Interviewer: The target is a carbohydrate-binding protein: MSHYRSNYALVEFGELLADREGALDVPWATFAGDESTEQTFEVPVDGAVDGYVTVQALDVDAYGHEILVNGDPLSGFDIPPASGWQSWMDVMTGATLHEGENTIQVRRDTDSRDAFVVGTVRVNWREPVA

The starting design is an antibody Fv: VH: QVQLQESGPGLVAPSQSLSITCTVSGFSLTSYPVNWVRQPPGKGLEWLGMIFGNGYTMYNSALKSRLSISKDNSKSQVFLKMNSLHTDDTARYYCARMKSSYLDYWGQGTTLTVSS VL: DIVLTQSPASLSASVGETVTITCRASGNIKYLLAWYQQKQGKSPQLLVYYADKLADGVPSRFSGSGSGTQYSLKINSLQPEDFGSYYCQHLRVLPWTFGGGTKLEIK

The two are predicted to dock like this:
């Protein structure tokens, strides 16, 4: 138990996911369309476990949106609808972190007409120390 | 194939408590929320509440004081508990899987009769 | 709570006719509306999601439309298997409420 420590990475998206530019009045966000940019983060050691993400999102109307880690959608990830800013946490079921460069991306449910901003995403894990 | 199946006591006296089990197959309870909906005889549908993949729950505010939803992911079971039953609670009770904000698969339902 | 008012409450129509069922919301639900069909003695089945998207396996004679507070389900060229009850449901804000239902009887 005490041979693992917590660690994290922050990923700053600031991206509007929507079917059209200007779908929300958010001039500070970058329009991304159906998929965010693919962002990278570093995991400094092999053997990371117990991963989870915390997502900051604005104006989510529909569930079905996805977070992909290393190209794999997270199992069970559903951002609940909420007006305004929210923060939602889910476990990285179905995705594996590896030493070195990892990727994260957000995908809009294209069956929906939803428009939302993904803000900061925090990736958390535990890693070996000794 | 995706399947949901409800099982419950059938007949319960007023003021007692209800416990209904929804057993699912063909999907993981960590991947999809499950909702509970009831239908009194000859009447429409009423949403009761739901449990998300991460275990968070939400309830119909009119019934919240009497409802509890829980699950056991390893047994693929979702549980509905309702206290202080009235004859008005007589209904067919359904569990349903939620995908993309909608209830895409429903169980067959189980009938609860609240009668003395 | 958002109240959904369906009209009509009951409807009789002949095979081959086209019918429209309406669902009015007491507040803006932004296309977050589903339609379910419930045949006599059976559980509900999803027909339409996001106001106008057909669920898998649903015949193309069904179509949904609407936005804001007004929504419709249209059934072209009614078939004998279409009789039963139809319910709308919103999923914009909790609690997720259903409309009162429309009973469709085939003459």
């Amino acid at each position: 138990m005490s041979h693992y420590r917590s660690n994290y990475a922050l990923v700053e998206f600031g991206e509007l996911l929507a079917d059209r530019e200007g779908a929300l009045d958010v001039p500070w966000a970058t329009f991304a369309g159906d998929e965010s940019t693919e962002q990278t983060f570093e995991v400094p050691v092999d053997g990371a476990v117990d991963g989870y993400v915390t997502v900051q999102a604005l104006d989510v109307d529909a569930y079905g949106h996805e977070i992909l880690v290393n190209g794999d959608p997270l199992s069970g990830f559903d951002i609940p609808p909420a007006s305004g800013w929210q923060s939602w946490m889910d476990v990285m079921t179905g995705a594996t972190l590896h030493e070195g460069e990892n990727t994260i991306q957000v995908r809009r449910d294209t069956d929906s007409r939803d428009a939302f901003v993904v803000g900061t995403v925090r990736v958390n894990w535990r890693e070996p120390v000794a | 194939q995706v399947q949901l199946q409800e099982s419950g006591p059938g007949l319960v006296a007023p003021s007692q408590s209800l416990s209904i089990t929804c057993t699912v197959s063909g999907f993981s309870l960590t991947s999809y929320p499950v909702n509970w909906v009831r239908q009194p005889p000859g009447k429409g549908l009423e949403w009761l509440g739901m449990i998300f993949g991460n275990g968070y729950t939400m309830y119909n505010s009119a019934l919240k004081s009497r409802l509890s939803i829980s699950k056991d992911n390893s047994k693929s079971q979702v549980f509905l508990k309702m206290n202080s039953l009235h004859t008005d609670d007589t209904a067919r009770y359904y569990c349903a899987r939620m995908k993309s904000s909608y209830l895409d698969y429903w169980g067959q339902g189980t009938t609860l009769t609240v009668s003395s | 709570d958002i109240v959904l008012t369906q009209s009509p409450a009951s409807l009789s129509a002949s095979v081959g006719e086209t019918v429209t069922i309406t669902c009015r919301a007491s507040g803006n639900i932004k296309y977050l509306l589903a339609w379910y069909q419930q045949k006599q003695g059976k559980s509900p089945q999803l027909l339409v999601y996001y106001a106008d998207k057909l669920a898998d396996g649903v015949p193309s004679r069904f179509s949904g439309s609407g936005s804001g507070t007004q929504y419709s389900l249209k059934i072209n060229s009614l078939q004998p298997e279409d009789f039963g009850s139809y319910y709308c449901q919103h999923l914009r804000v909790l609690p997720w409420t259903f409309g009162g239902g429309t009973k469709l009887e085939i003459k």

Designer: Every structure and binding outcome here is a computed prediction, not a laboratory measurement.

Interviewer: With sequential numbering, and H: and L: marking the binder's heavy and light chains, what is the expected binding outcome of H:Asn54Phe?

Designer: Probably diminished binding. H:Asn54, in CDR-H2, rests against target Trp88 and hydrogen-bonds to the backbone of target Met89. With phenylalanine, the complex has no reliable predicted arrangement. The ring cannot make that bond and may be too bulky, so the starting design remains the baseline.

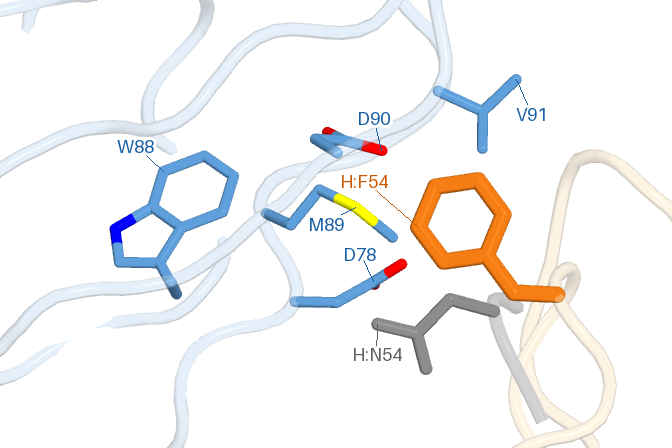
H:Asn54Phe, with the old side chain gray, the new one orange, and target residues including Trp88, Met89 and Asp90 blue. Dashes in these pictures mark polar contacts in a single prediction; the text counts only contacts that most of the models share.

Interviewer: Is L:Asp52Ser an improvement or a regression in binding?

Designer: A predicted regression. L:Asp52, in CDR-L2, forms a salt bridge with target Arg113. Serine is polar but uncharged, and the variant cannot be placed with confidence, which suggests the charge pairing matters.

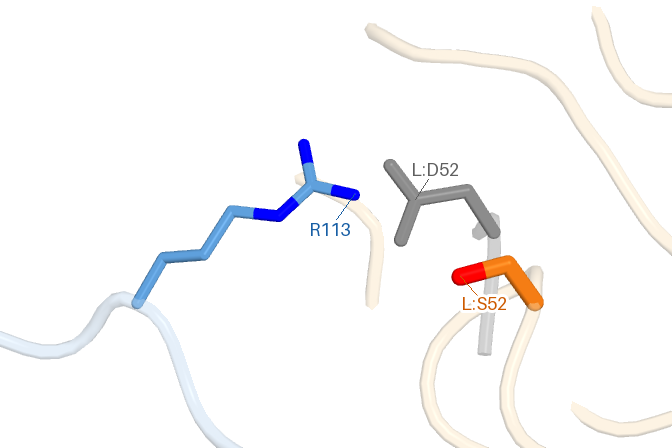
L:Asp52Ser beside target Arg113.

Interviewer: Would L:Tyr31Arg make a stronger or a weaker candidate?

Designer: Weaker, the prediction suggests. L:Tyr31, in CDR-L1, lies against target Arg113 and hydrogen-bonds to the backbone there and at target Asp114. Arginine leaves the binding mode uncertain. It removes an aromatic ring and brings positive charge near the target's own arginine, and either could hurt.

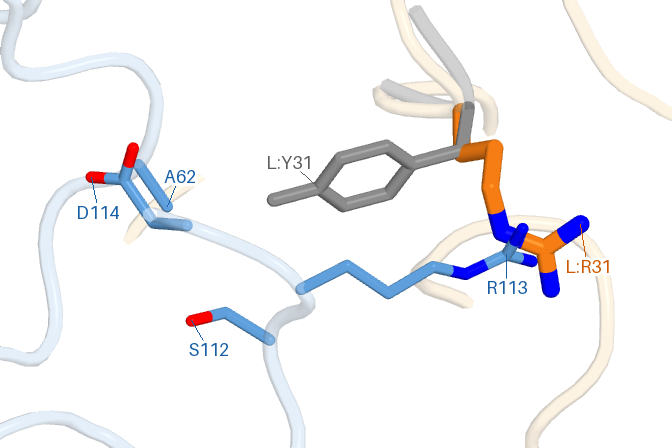
L:Tyr31Arg overlaid on the earlier design's pose, with target Ala62, Ser112, Arg113 and Asp114.

Interviewer: Tell me what L:Tyr31Leu does to affinity.

Designer: It lowers predicted affinity, and no dependable pose emerges. Leucine adds no charge, so repulsion cannot explain both swaps here. Both give up tyrosine's flat ring and its bonds to the target backbone, a more plausible shared cause.

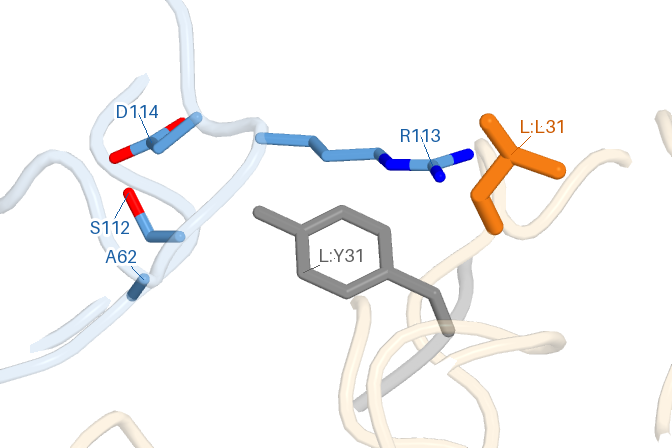
L:Tyr31Leu with target Ala62, Ser112, Arg113 and Asp114.

Interviewer: What should we expect from H:Met98Gln?

Designer: Weaker predicted binding. H:Met98, in CDR-H3, presses against target Tyr63, while the variant's contacts are unresolved. Glutamine has a similar length, but its polar amide is presumably a poorer partner for that ring than methionine's hydrophobic, sulfur-containing chain.

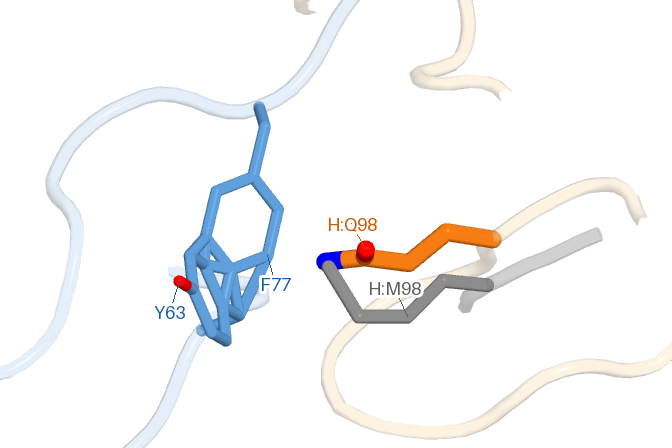
H:Met98Gln with target Tyr63 and Phe77.

Interviewer: Is H:Ser31Val a step up or down from the baseline?

Designer: A step down, as modelled. H:Ser31, in CDR-H1, only grazes target Ser75, Gly76 and Asp78. Valine replaces its hydroxyl with branched, nonpolar bulk, and the binder finds no convincing position. Such faint contacts don't explain the loss.

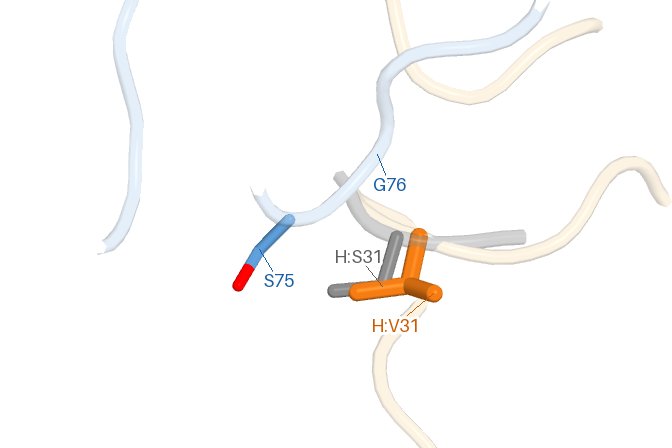
H:Ser31Val near target Ser75 and Gly76.

Interviewer: Would L:Tyr50His be a stronger or a weaker binder?

Designer: Weaker, by prediction. L:Tyr50, in CDR-L2, fits against target Ala62, Asp111 and Ser112 and hydrogen-bonds to target Asp109. Histidine yields no trustworthy pose. Its smaller, more polar ring may cover those loops less well.

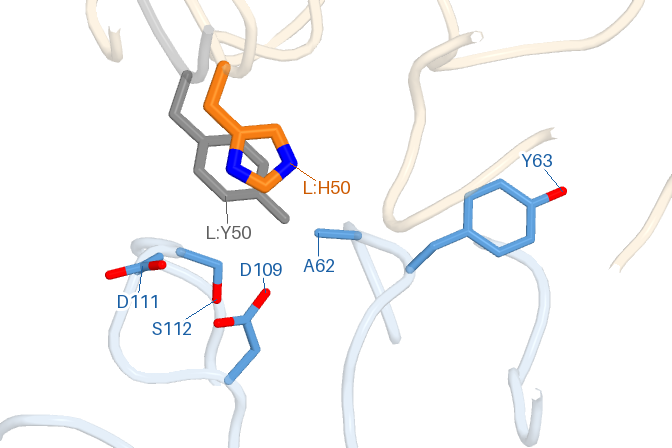
L:Tyr50His among target Ala62, Tyr63, Asp109, Asp111 and Ser112.

Interviewer: What does L:Leu32Asp do to affinity?

Designer: It is expected to lower it. L:Leu32, in CDR-L1, leans on target Asp61. The variant's placement is uncertain, but aspartate would put two negative charges together, so repulsion and lost packing are likely causes.

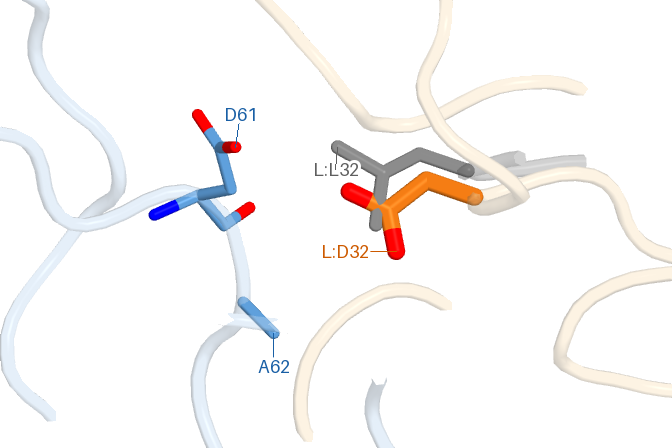
L:Leu32Asp overlaid on the earlier design's pose, with target Asp61 and Ala62.

Interviewer: What is the expected outcome of L:Asp52Tyr?

Designer: Diminished binding is predicted. Tyrosine cannot keep the salt bridge to target Arg113, and the modelled complex is unreliable. Small and large neutral replacements both fare worse, pointing to a need for negative charge. The baseline is still the starting design.

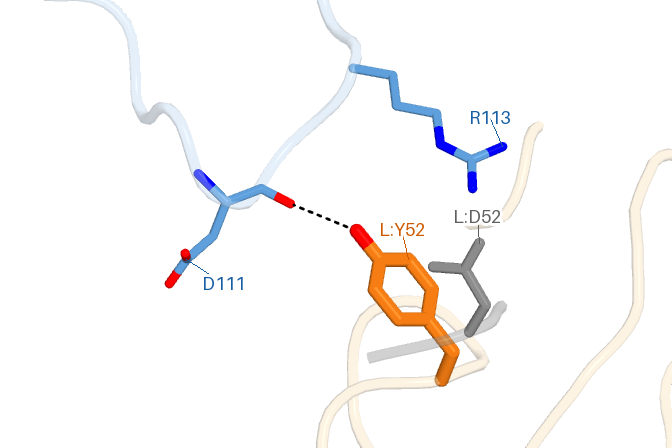
L:Asp52Tyr with target Asp111 and Arg113.

Interviewer: Is L:Tyr31Trp an improvement or a regression?

Designer: A large predicted improvement, and it becomes the baseline. Tyrosine's hydrogen bonds to the target backbone go, but tryptophan spreads across target Asp61, Ala62, Ser112, Arg113 and Asp114, spanning two loops. Taken with arginine and leucine, this suggests that broad aromatic surface matters more here than those bonds.

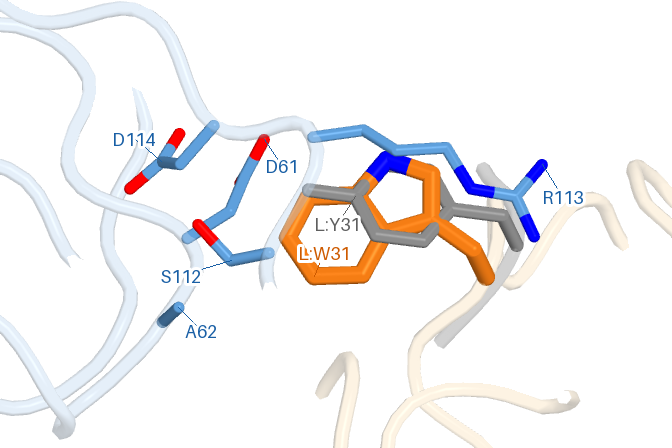
L:Tyr31Trp with target Asp61, Ala62, Ser112, Arg113 and Asp114.

Interviewer: Would adding H:Ser31Arg make a stronger or a weaker candidate?

Designer: Stronger, according to the prediction, so it is carried forward too. Serine just brushes target Ser75, Gly76, Asp78 and Thr93, whereas arginine settles against target Ser75. No salt bridge appears, so the gain may come from closer packing.

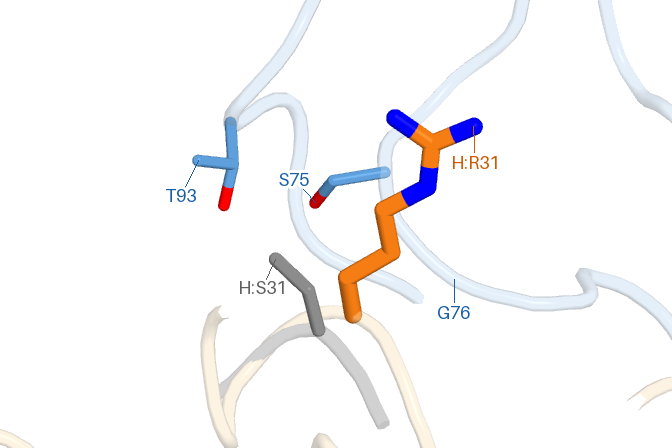
H:Ser31Arg near target Ser75, Gly76 and Thr93.

Interviewer: Tell me how L:Tyr50Arg affects affinity.

Designer: It lowers predicted affinity sharply, and is not kept. In this baseline, L:Tyr50 retains its earlier packing and its bond to target Asp109, and its backbone hydrogen-bonds to target Arg113. Arginine gives no well-defined complex, despite the acidic residues nearby. As with histidine, I infer that the site prefers the size and shape of tyrosine's ring.

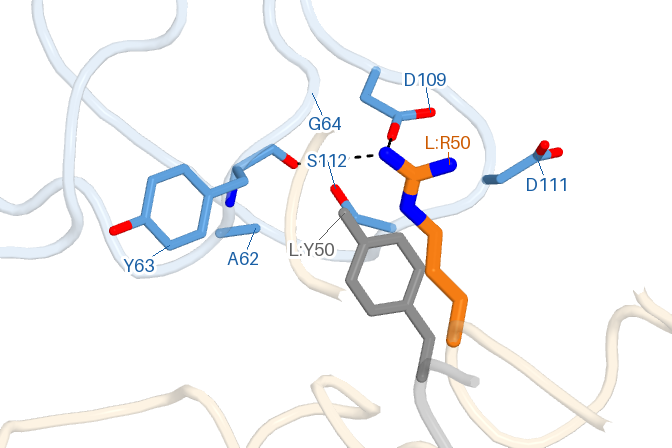
L:Tyr50Arg with target residues including Ala62, Asp109, Asp111 and Ser112.

Interviewer: What binding outcome is expected for H:Arg31Val?

Designer: Predicted binding is about unchanged, and the baseline keeps arginine. Valine also sits against target Ser75, while elsewhere L:Tyr50 loses its hydrogen bond to target Asp109. Positive charge therefore seems unnecessary here. Valine does worse than serine in the earlier round, before L:Trp31 is present, so its effect apparently depends on the rest of the interface.

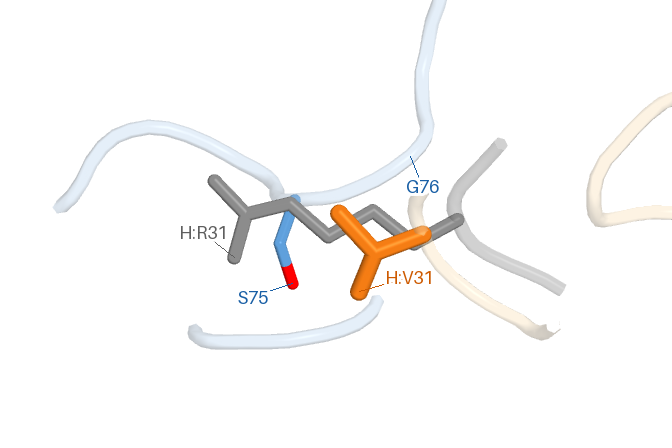
H:Arg31Val near target Ser75 and Gly76.

Interviewer: Is L:Leu91Ala an improvement or a regression over the baseline?

Designer: A predicted improvement, and it is kept. Neither side chain at this CDR-L3 position makes lasting contact with the target. Elsewhere, H:Met50 gains contact with target Tyr63, and the bond from L:Tyr50 to target Asp109 disappears. The smaller residue may let the binder's loops settle differently, though the contacts don't establish that.

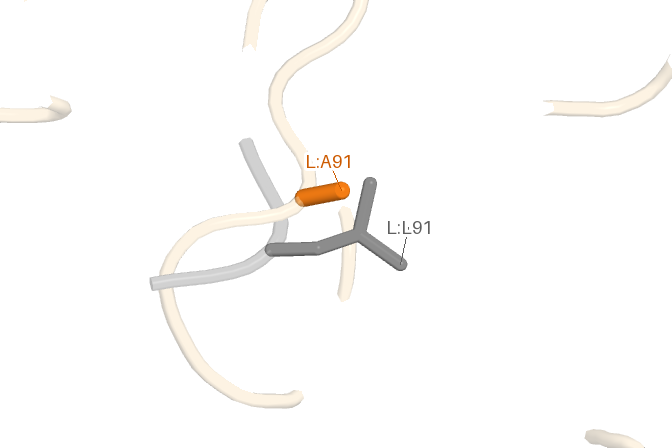
L:Leu91Ala, with no target residue close enough to be drawn.

Interviewer: Which design is best overall?

Designer: The one carrying H:Ser31Arg/L:Tyr31Trp/L:Leu91Ala, which has a confidently modelled interface and is predicted to bind far better than the start: VH: QVQLQESGPGLVAPSQSLSITCTVSGFSLTRYPVNWVRQPPGKGLEWLGMIFGNGYTMYNSALKSRLSISKDNSKSQVFLKMNSLHTDDTARYYCARMKSSYLDYWGQGTTLTVSS VL: DIVLTQSPASLSASVGETVTITCRASGNIKWLLAWYQQKQGKSPQLLVYYADKLADGVPSRFSGSGSGTQYSLKINSLQPEDFGSYYCQHARVLPWTFGGGTKLEIK

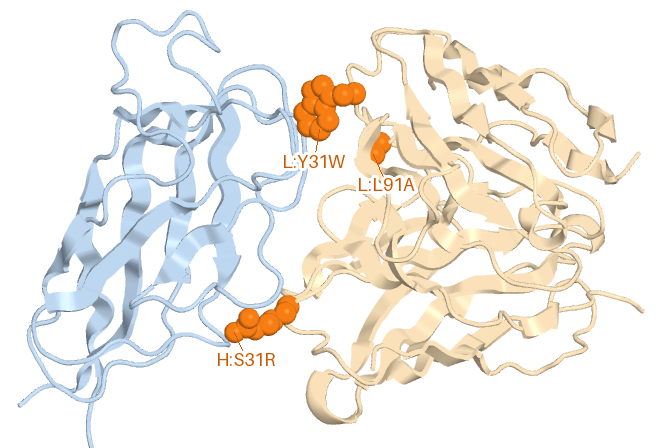
The whole final complex, with the target pale blue, the binder pale orange, and the side chains changed by H:Ser31Arg/L:Tyr31Trp/L:Leu91Ala as orange spheres.

Interviewer: What does this target want from a binder?

Designer: The predictions favor large aromatic side chains against its loops. L:Trp31 covers target Ala62 and Ser112 through Asp114, while L:Tyr50 lies against target Asp111 and Ser112. That tyrosine's bond to target Asp109 appears dispensable. They also favor hydrophobic surroundings for target Tyr63, supplied by H:Met50, H:Phe52, H:Met98 and L:Trp96.

Opposite charges pair up alongside, L:Asp52 with target Arg113 and L:Lys30 with target Asp61. In the final model, hydrogen bonds join H:Asn54 to target Asp90, H:Ser100 to target Asp109, H:Ser101 to the backbone of target Tyr63, and L:Tyr49 to target Asp111. Of these charged and polar positions, only L:Asp52 and H:Asn54 are tested by swaps. With L:Trp31 present, arginine and valine serve about equally at H:31, and alanine is preferred to leucine at L:91.

The predictions disfavor removing the charge of L:Asp52, placing an acid at L:32 beside target Asp61, making H:Met98 polar, replacing H:Asn54 with a bulky hydrophobic ring, and trading the aromatics at L:31 and L:50 for smaller or positively charged side chains.